Mutating a minibinder against ketosteroid isomerase

The target is a bacterial ketosteroid isomerase: MPIREDQVRNIFAALSSGQPEKFFEHVADNVNWLVLGTHPLAGEYKSKREFREATFAKLTPLFPNGLRLYTREVLVAGDRAAVELYANATAKSGLRFNNEYCWICRFAAGRIVDVRAYLDSALVQKLIDSSNQ

The starting design is a 92-residue minibinder: RFNRNLSNRQQRQQAQQALQEAKRRIRELARQAREAGGVSPNGAVQEDFPAAFQMIAEAEQKLEESGDDDAELIESAIASLEIVYDFFFPGD

In silico complex, binder last:
Amino acid sequence: MPIREDQVRNIFAALSSGQPEKFFEHVADNVNWLVLGTHPLAGEYKSKREFREATFAKLTPLFPNGLRLYTREVLVAGDRAAVELYANATAKSGLRFNNEYCWICRFAAGRIVDVRAYLDSALVQKLIDSSNQ
Amino acid sequence: RFNRNLSNRQQRQQAQQALQEAKRRIRELARQAREAGGVSPNGAVQEDFPAAFQMIAEAEQKLEESGDDDAELIESAIASLEIVYDFFFPGD
């Protein structure tokens, strides 16, 4: 059964409302999550736990007022969706983190099983550099 | 489909019943998909069935581990079952 745009928007709305646990209910435990780029968070993560520890857990402390991802556009084709997301937050370093993303997601039985995450690598590098000072 | 106003024990019982129903209905869809060349009447494809049975097995283990007391595990199992039901039976 093809994934629908409204299903995808509903899943991703949890990230916009600051409810990441609800979002991750829709991610398979054994998801393959490829974070593209050459920045320190880039890599291929082979489980939901590995991905969250490598990314969300490291980013969350950098944003005292929270880091939310807002949906810009959703394009669906069969069992895949391209989800454009953006952030609009200020890191505790003072850096404006207005990052942009495109996650290519594959679904099986209503859960995300594969992600290729494209993003503004330069801004992530700046965030990490500013936090190491 | 899942009444959260019930006690933990009653929610667990409801979830176990829904789980067994999902198993039965999805096994039938999987059988129909094999007969029809890989697509079930509701549009599910062969890759969806192993993923669904894995979600059901995860929910079953959570309901077994929760007993009647672990509201978080019960809710986690119900959340997985809701995803399965919304995918396979959106008209219910």

The site takes in the target's N-terminus (M1 through R4), the helical residues Q7, I11, E25 and H26, nearby D29, and a turn from A108 to R111. The binder meets it with a loop and its second and third helices. We have no binding data, and every structure and effect here comes from a prediction model.

Each candidate is made from the best design so far and compared with it, and its mutations carry forward only if it comes out ahead. Mutations always refer to the binder.

We begin with A79G, in the third helix, where the alanine only grazes the target's E25. After this mutation, the binder is predicted to show a loss in affinity. The glycine makes no steady contact. With so little contact to lose, the cost may come from glycine's flexibility, which tends to loosen a helix.

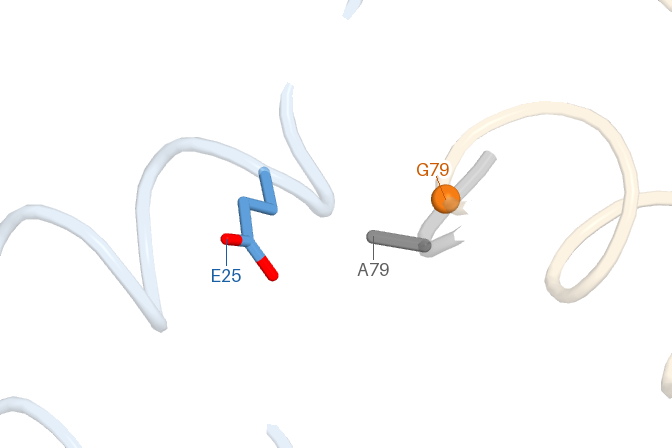
A79G near the target's E25, with the old side chain in gray, the new one in orange and target residues in blue. Each close-up shows one of several predicted models, with close polar atoms joined by dashes; the discussion ignores those that don't recur across predictions.

I83E, a turn further along, replaces an isoleucine that rests against the target's H26, G110 and R111. Modelled affinity decreases sharply, and the binder has no reliable placement on the target. Glutamate probably suits this pocket poorly because it must shed water to bury its charge, and the target's acidic E25 is close by.

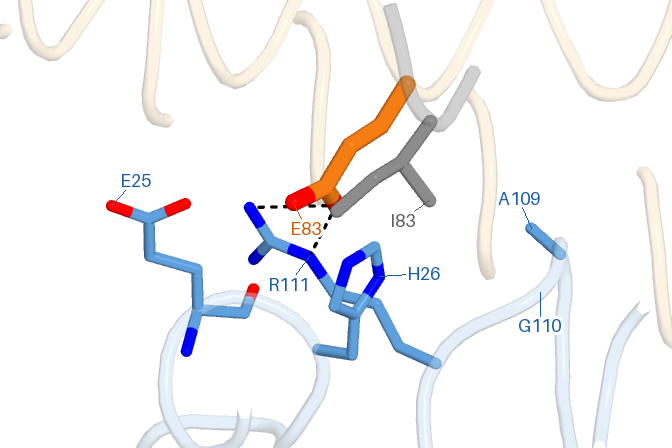
I83E among the target's E25, H26, A109, G110 and R111.

Next come F87S and F88I, both in the third helix. F87 lies against the target's M1, A109 and G110, while F88 just brushes A109. The model suggests this binder binds far more loosely, and it finds no convincing pose. Trading the well-packed ring at 87 for a small polar group is a plausible cause, though the two mutations aren't separated.

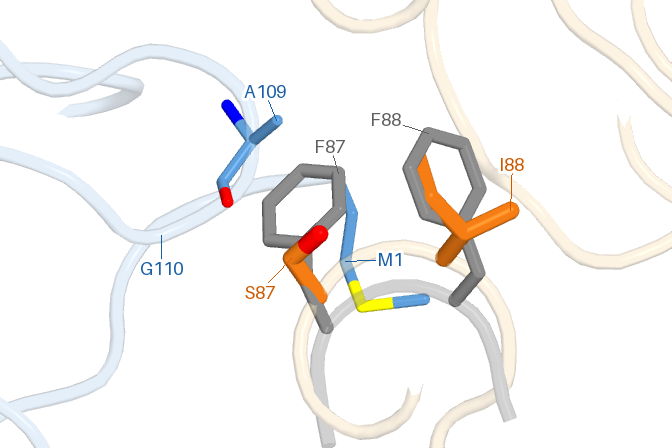
F87S and F88I laid onto the earlier design's pose, with the target's M1, A109 and G110.

Another candidate pairs A51G with F88M. A51, in the second helix, sits against the target's A108, and F88 has its light touch on A109. Predicted affinity goes down steeply, again without a dependable pose. Glycine removes the methyl group that meets A108, but this candidate alone can't tell us which mutation matters.

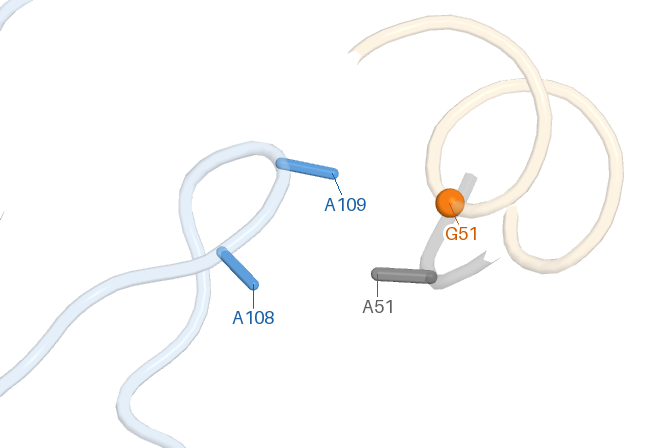
A51G beside the target's A108 and A109.

Now F88M is tried by itself, replacing the ring that skims the target's A109. The binder is expected to gain affinity, and this becomes the best design so far. Methionine settles against A109, probably because a flexible chain can follow the turn more closely than a rigid ring. Elsewhere, the target's M1 loses the binder's F87 and gains D48, and the binder's E47 forms a salt bridge with the target's R106 while coming close to its D79. The result also points to A51G as the problem in the previous pair.

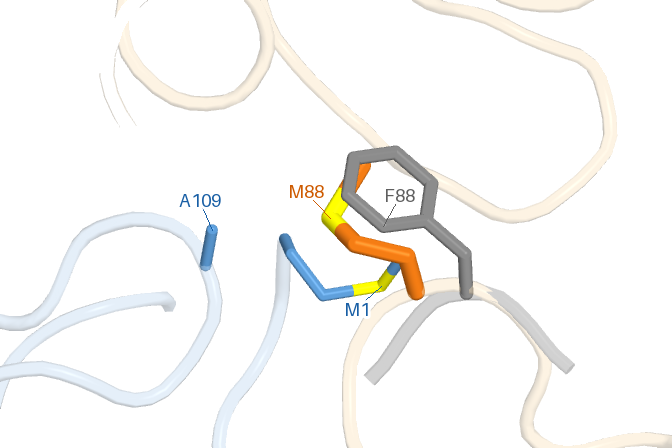
F88M with the target's M1 and A109.

A51L puts a larger side chain where alanine meets the target's A108. Computed affinity decreases greatly, and no trustworthy pose emerges. Together with the glycine result, this suggests a gap about the size of a methyl group, which leucine overfills and glycine leaves empty.

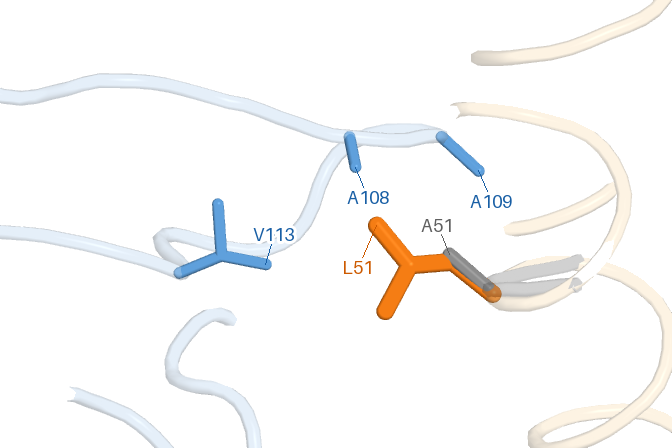
A51L laid onto the earlier design's pose, with the target's A108, A109 and V113.

D86W and F87D change neighbors in the third helix. D86 hardly reaches the target's Q7, while F87 now nestles among I3, Q7, I11, A109 and G110. The binder is predicted to bind much more loosely, and the model can't place it with confidence. A charge in that largely nonpolar hollow is likely costly, although the bulky tryptophan may contribute too.

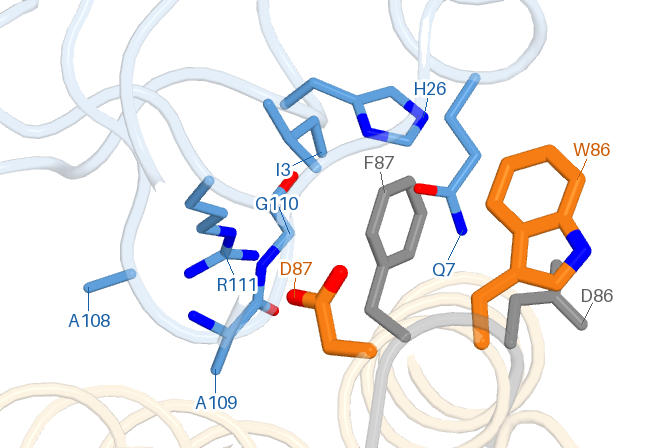
F87D and D86W laid onto the earlier design's pose, near the target's I3, Q7, H26 and A108 through R111.

V45T and E47A arrive together. V45, in the loop, lightly touches the target's M1, and E47, in the second helix, lies near both the positive R106 and the negative D79 of the target. Predicted affinity goes up, and both mutations join the best design so far. T45 still only grazes M1, and A47 just reaches A108. Removing the glutamate gives up an attraction and a repulsion at once, so the contacts don't clearly explain the gain or assign it to either mutation.

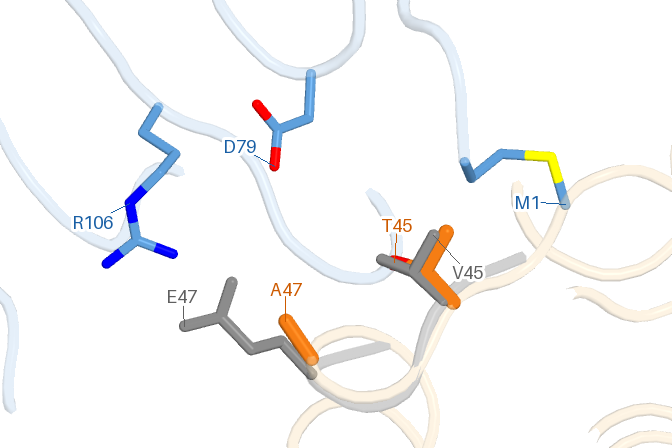
E47A and V45T with the target's M1, D79 and R106.

E58R reverses a charge in the second helix, where glutamate forms a salt bridge with the target's R111 and sits near its D29. The model predicts a large loss in affinity and offers no firm pose. Arginine could in principle pair with D29, but it also faces R111 with a like charge. The original salt bridge seems to matter more.

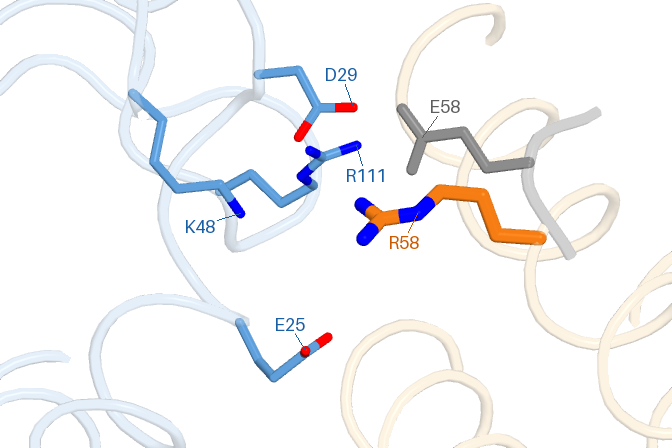
E58R among the target's E25, D29, K48 and R111.

F87Y adds a hydroxyl to the ring that contacts the target's I3, Q7, I11, A109 and G110. Modelled affinity decreases. Tyrosine makes a hydrogen bond to the backbone of M1 and packs against M1, I3, A109 and G110, but gives up Q7 and I11. The hydroxyl apparently draws the ring out of the hollow, and the new bond doesn't repay the lost packing.

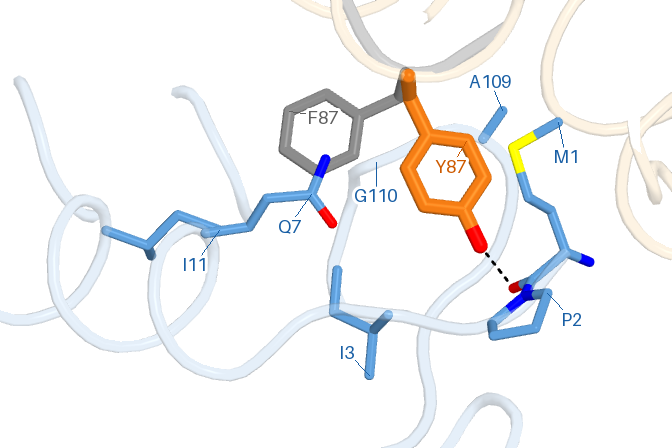
F87Y with the target's M1, P2, I3, Q7, I11, A109 and G110.

The next pair is G43M and I83S. G43, in the loop, makes a backbone-to-backbone hydrogen bond with the target's M1, and I83 now contacts E25, H26 and G110. In the model, the binder binds far more loosely. M43 merely brushes M1 and P2, without the hydrogen bond, and S83 scarcely reaches H26. The binder's P90 picks up a contact with M1, but two anchors have weakened, and either could account for the drop.

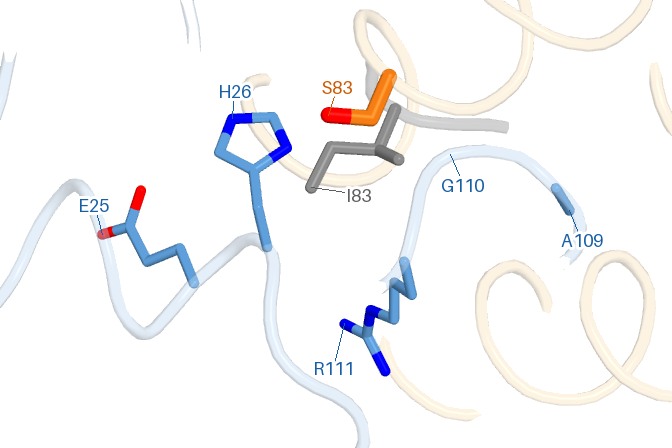
I83S among the target's E25, H26, A109, G110 and R111.

N42D puts a charge on a loop residue that has only a glancing contact with the target's M1. Predicted affinity stays about the same, so the mutation isn't kept. Aspartate skims M1 and P2, and the position is probably too peripheral for the swap to matter.

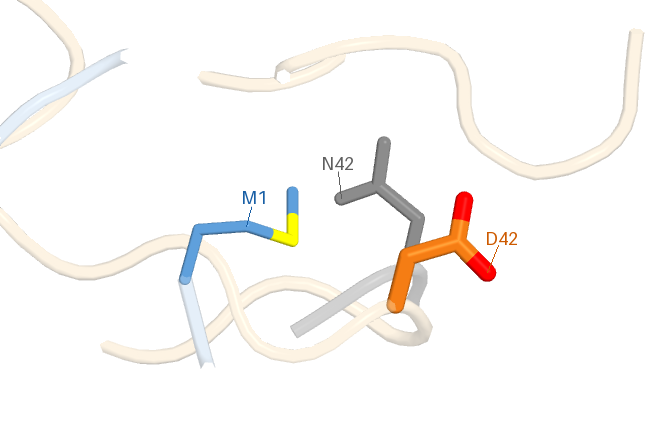
N42D beside the target's M1.

D48E lengthens an acidic side chain in the second helix. The aspartate hydrogen bonds to the backbone of the target's M1 and A109, and also leans on M1. After this mutation, the binder is expected to lose a great deal of affinity. Glutamate keeps the M1 contacts but drops the bond to A109. The charge is unchanged, so reach is the likely issue: aspartate seems to be just the length to bridge the N-terminus and the turn.

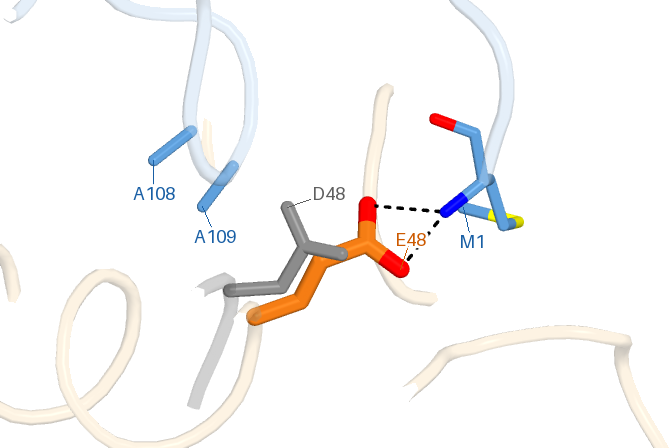
D48E with the target's M1, A108 and A109.

M55I is combined with M88F. M55, in the second helix, lies along the target's R111, and M88 rests on A109. Computed affinity decreases. I55 keeps the R111 contact, while F88 only grazes M1 and A109. The binder's F87 shifts toward M1 and away from I3 and Q7, and D48 stops packing against M1. This largely reverses what F88M did, which makes position 88 the likelier cause.

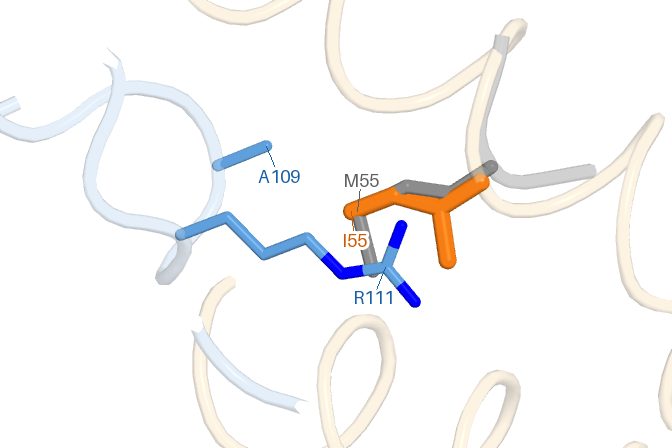
M55I with the target's A109 and R111.

Q54T and I83V each shorten a side chain. Q54, in the second helix, just reaches the target's N30, and I83 sits against E25, H26 and G110. The binder is predicted to bind much more loosely. T54 has no lasting contact, V83 keeps H26 and G110 but loses E25, and the binder's F87 trades Q7 for M1. Valine may underfill the pocket, though a share for Q54T can't be excluded.

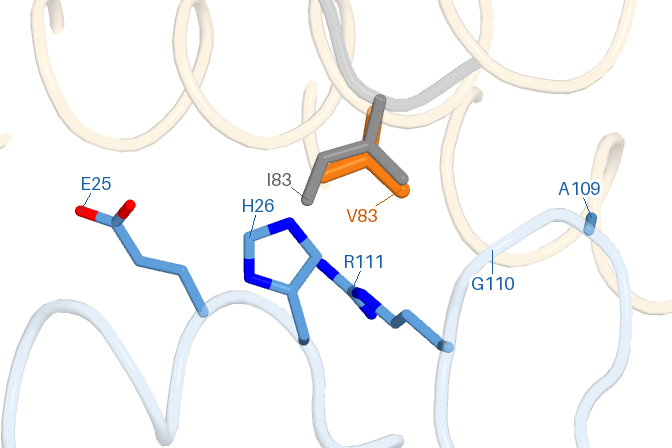
I83V among the target's E25, H26, A109, G110 and R111.

M55I is now tried alone, replacing the methionine that lies along the target's R111. Predicted affinity goes up, giving a new best design so far. Isoleucine meets the same arginine, so the contacts don't explain the gain, though a stiffer side chain may give up less freedom on binding. The result supports M88F as the cause of the earlier pair's loss.

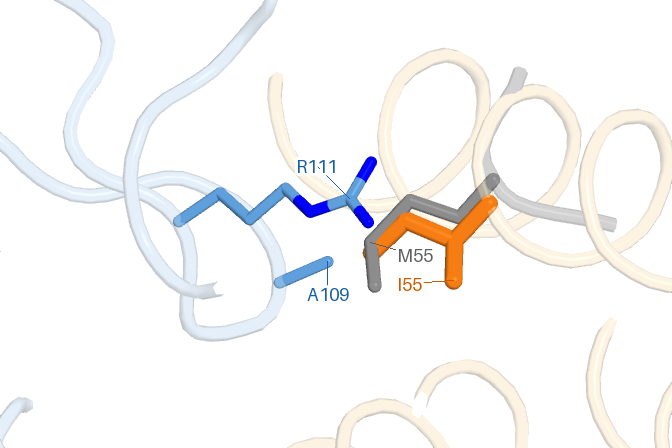
M55I beside the target's A109 and R111.

A47E comes with G91N. A47 barely reaches the target's A108, and G91, in the binder's tail, has no steady contact. The model predicts rough parity in affinity, so neither is kept. E47 regains its salt bridge with the target's R106 and packs against A108, but is again close to the target's D79. Attraction and repulsion may roughly cancel, and N91 stays out of contact.

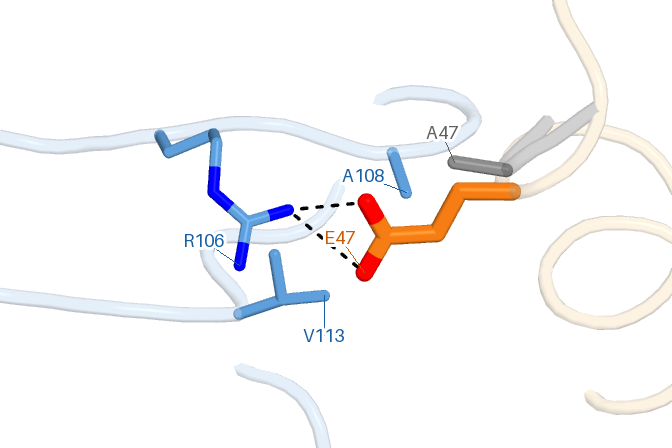
A47E with the target's R106, A108 and V113.

G43F and A47Y introduce two aromatic rings. G43 holds the backbone hydrogen bond to the target's M1, and A47 sits at the edge of A108. Modelled affinity decreases sharply, and no credible pose is found. As with methionine at 43, a large side chain may keep the loop from lying against M1, but the tyrosine could also be responsible.

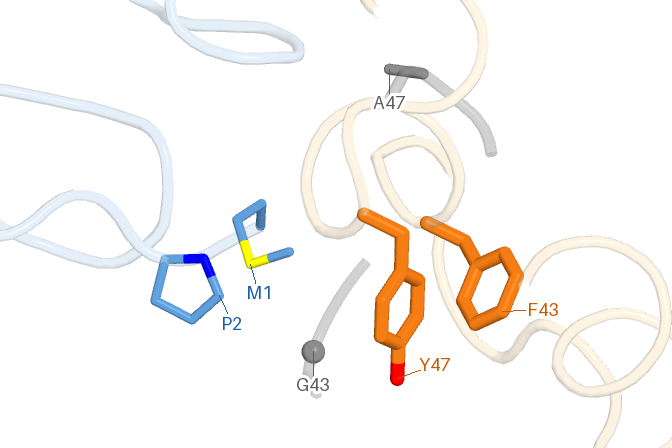
G43F and A47Y laid onto the earlier design's pose, with the target's M1 and P2.

A47E is then paired with F53Y. A47 has its faint contact with the target's A108, and F53, in the second helix, makes no regular contact. The binder is expected to bind about as before, and neither mutation carries forward. E47 again meets the target's R106, D79 and A108, while Y53 stays clear. Restoring glutamate has now made little difference twice, which cautions against crediting E47A for the earlier gain.

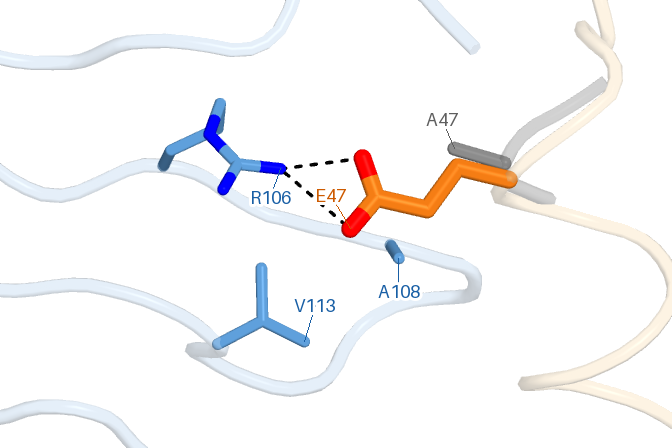
A47E near the target's R106, A108 and V113.

The overall best design carries V45T, E47A, M55I and F88M. It is predicted to bind far better than the start, and the model is confident in its interface.

Its sequence is: RFNRNLSNRQQRQQAQQALQEAKRRIRELARQAREAGGVSPNGATQADFPAAFQIIAEAEQKLEESGDDDAELIESAIASLEIVYDFMFPGD

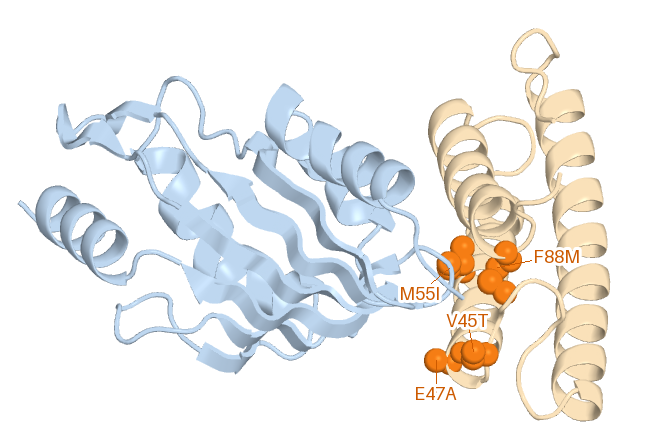
The whole final complex, with the target in pale blue, the binder in pale orange and the side chains that differ from the start as orange spheres.

For this target, the predictions favor closely fitted nonpolar side chains around the turn from A108 to R111. On the binder, that means alanine at 51 against A108, isoleucine at 55 along R111 and isoleucine at 83 against H26 and G110. It also means phenylalanine at 87, in the hollow lined by I3, Q7, I11, H26, A109 and G110, and a flexible methionine at 88 against M1 and A109. The favored polar anchors are glycine at 43 for its backbone bond to M1, aspartate at 48 to bridge the backbones of M1 and A109, and glutamate at 58 to pair with R111.

The predictions argue against charged or polar groups at 83 and 87, any resizing at 51, a longer acid at 48, a positive charge at 58, and glycine at helical position 79. Shrinking 83 and enlarging 43 also look risky, though both were tried only alongside other mutations. Positions 42, 53 and 91 tolerate the swaps tried, and 47 takes either alanine or glutamate. At the heart of this site, even a carbon more or less appears to matter.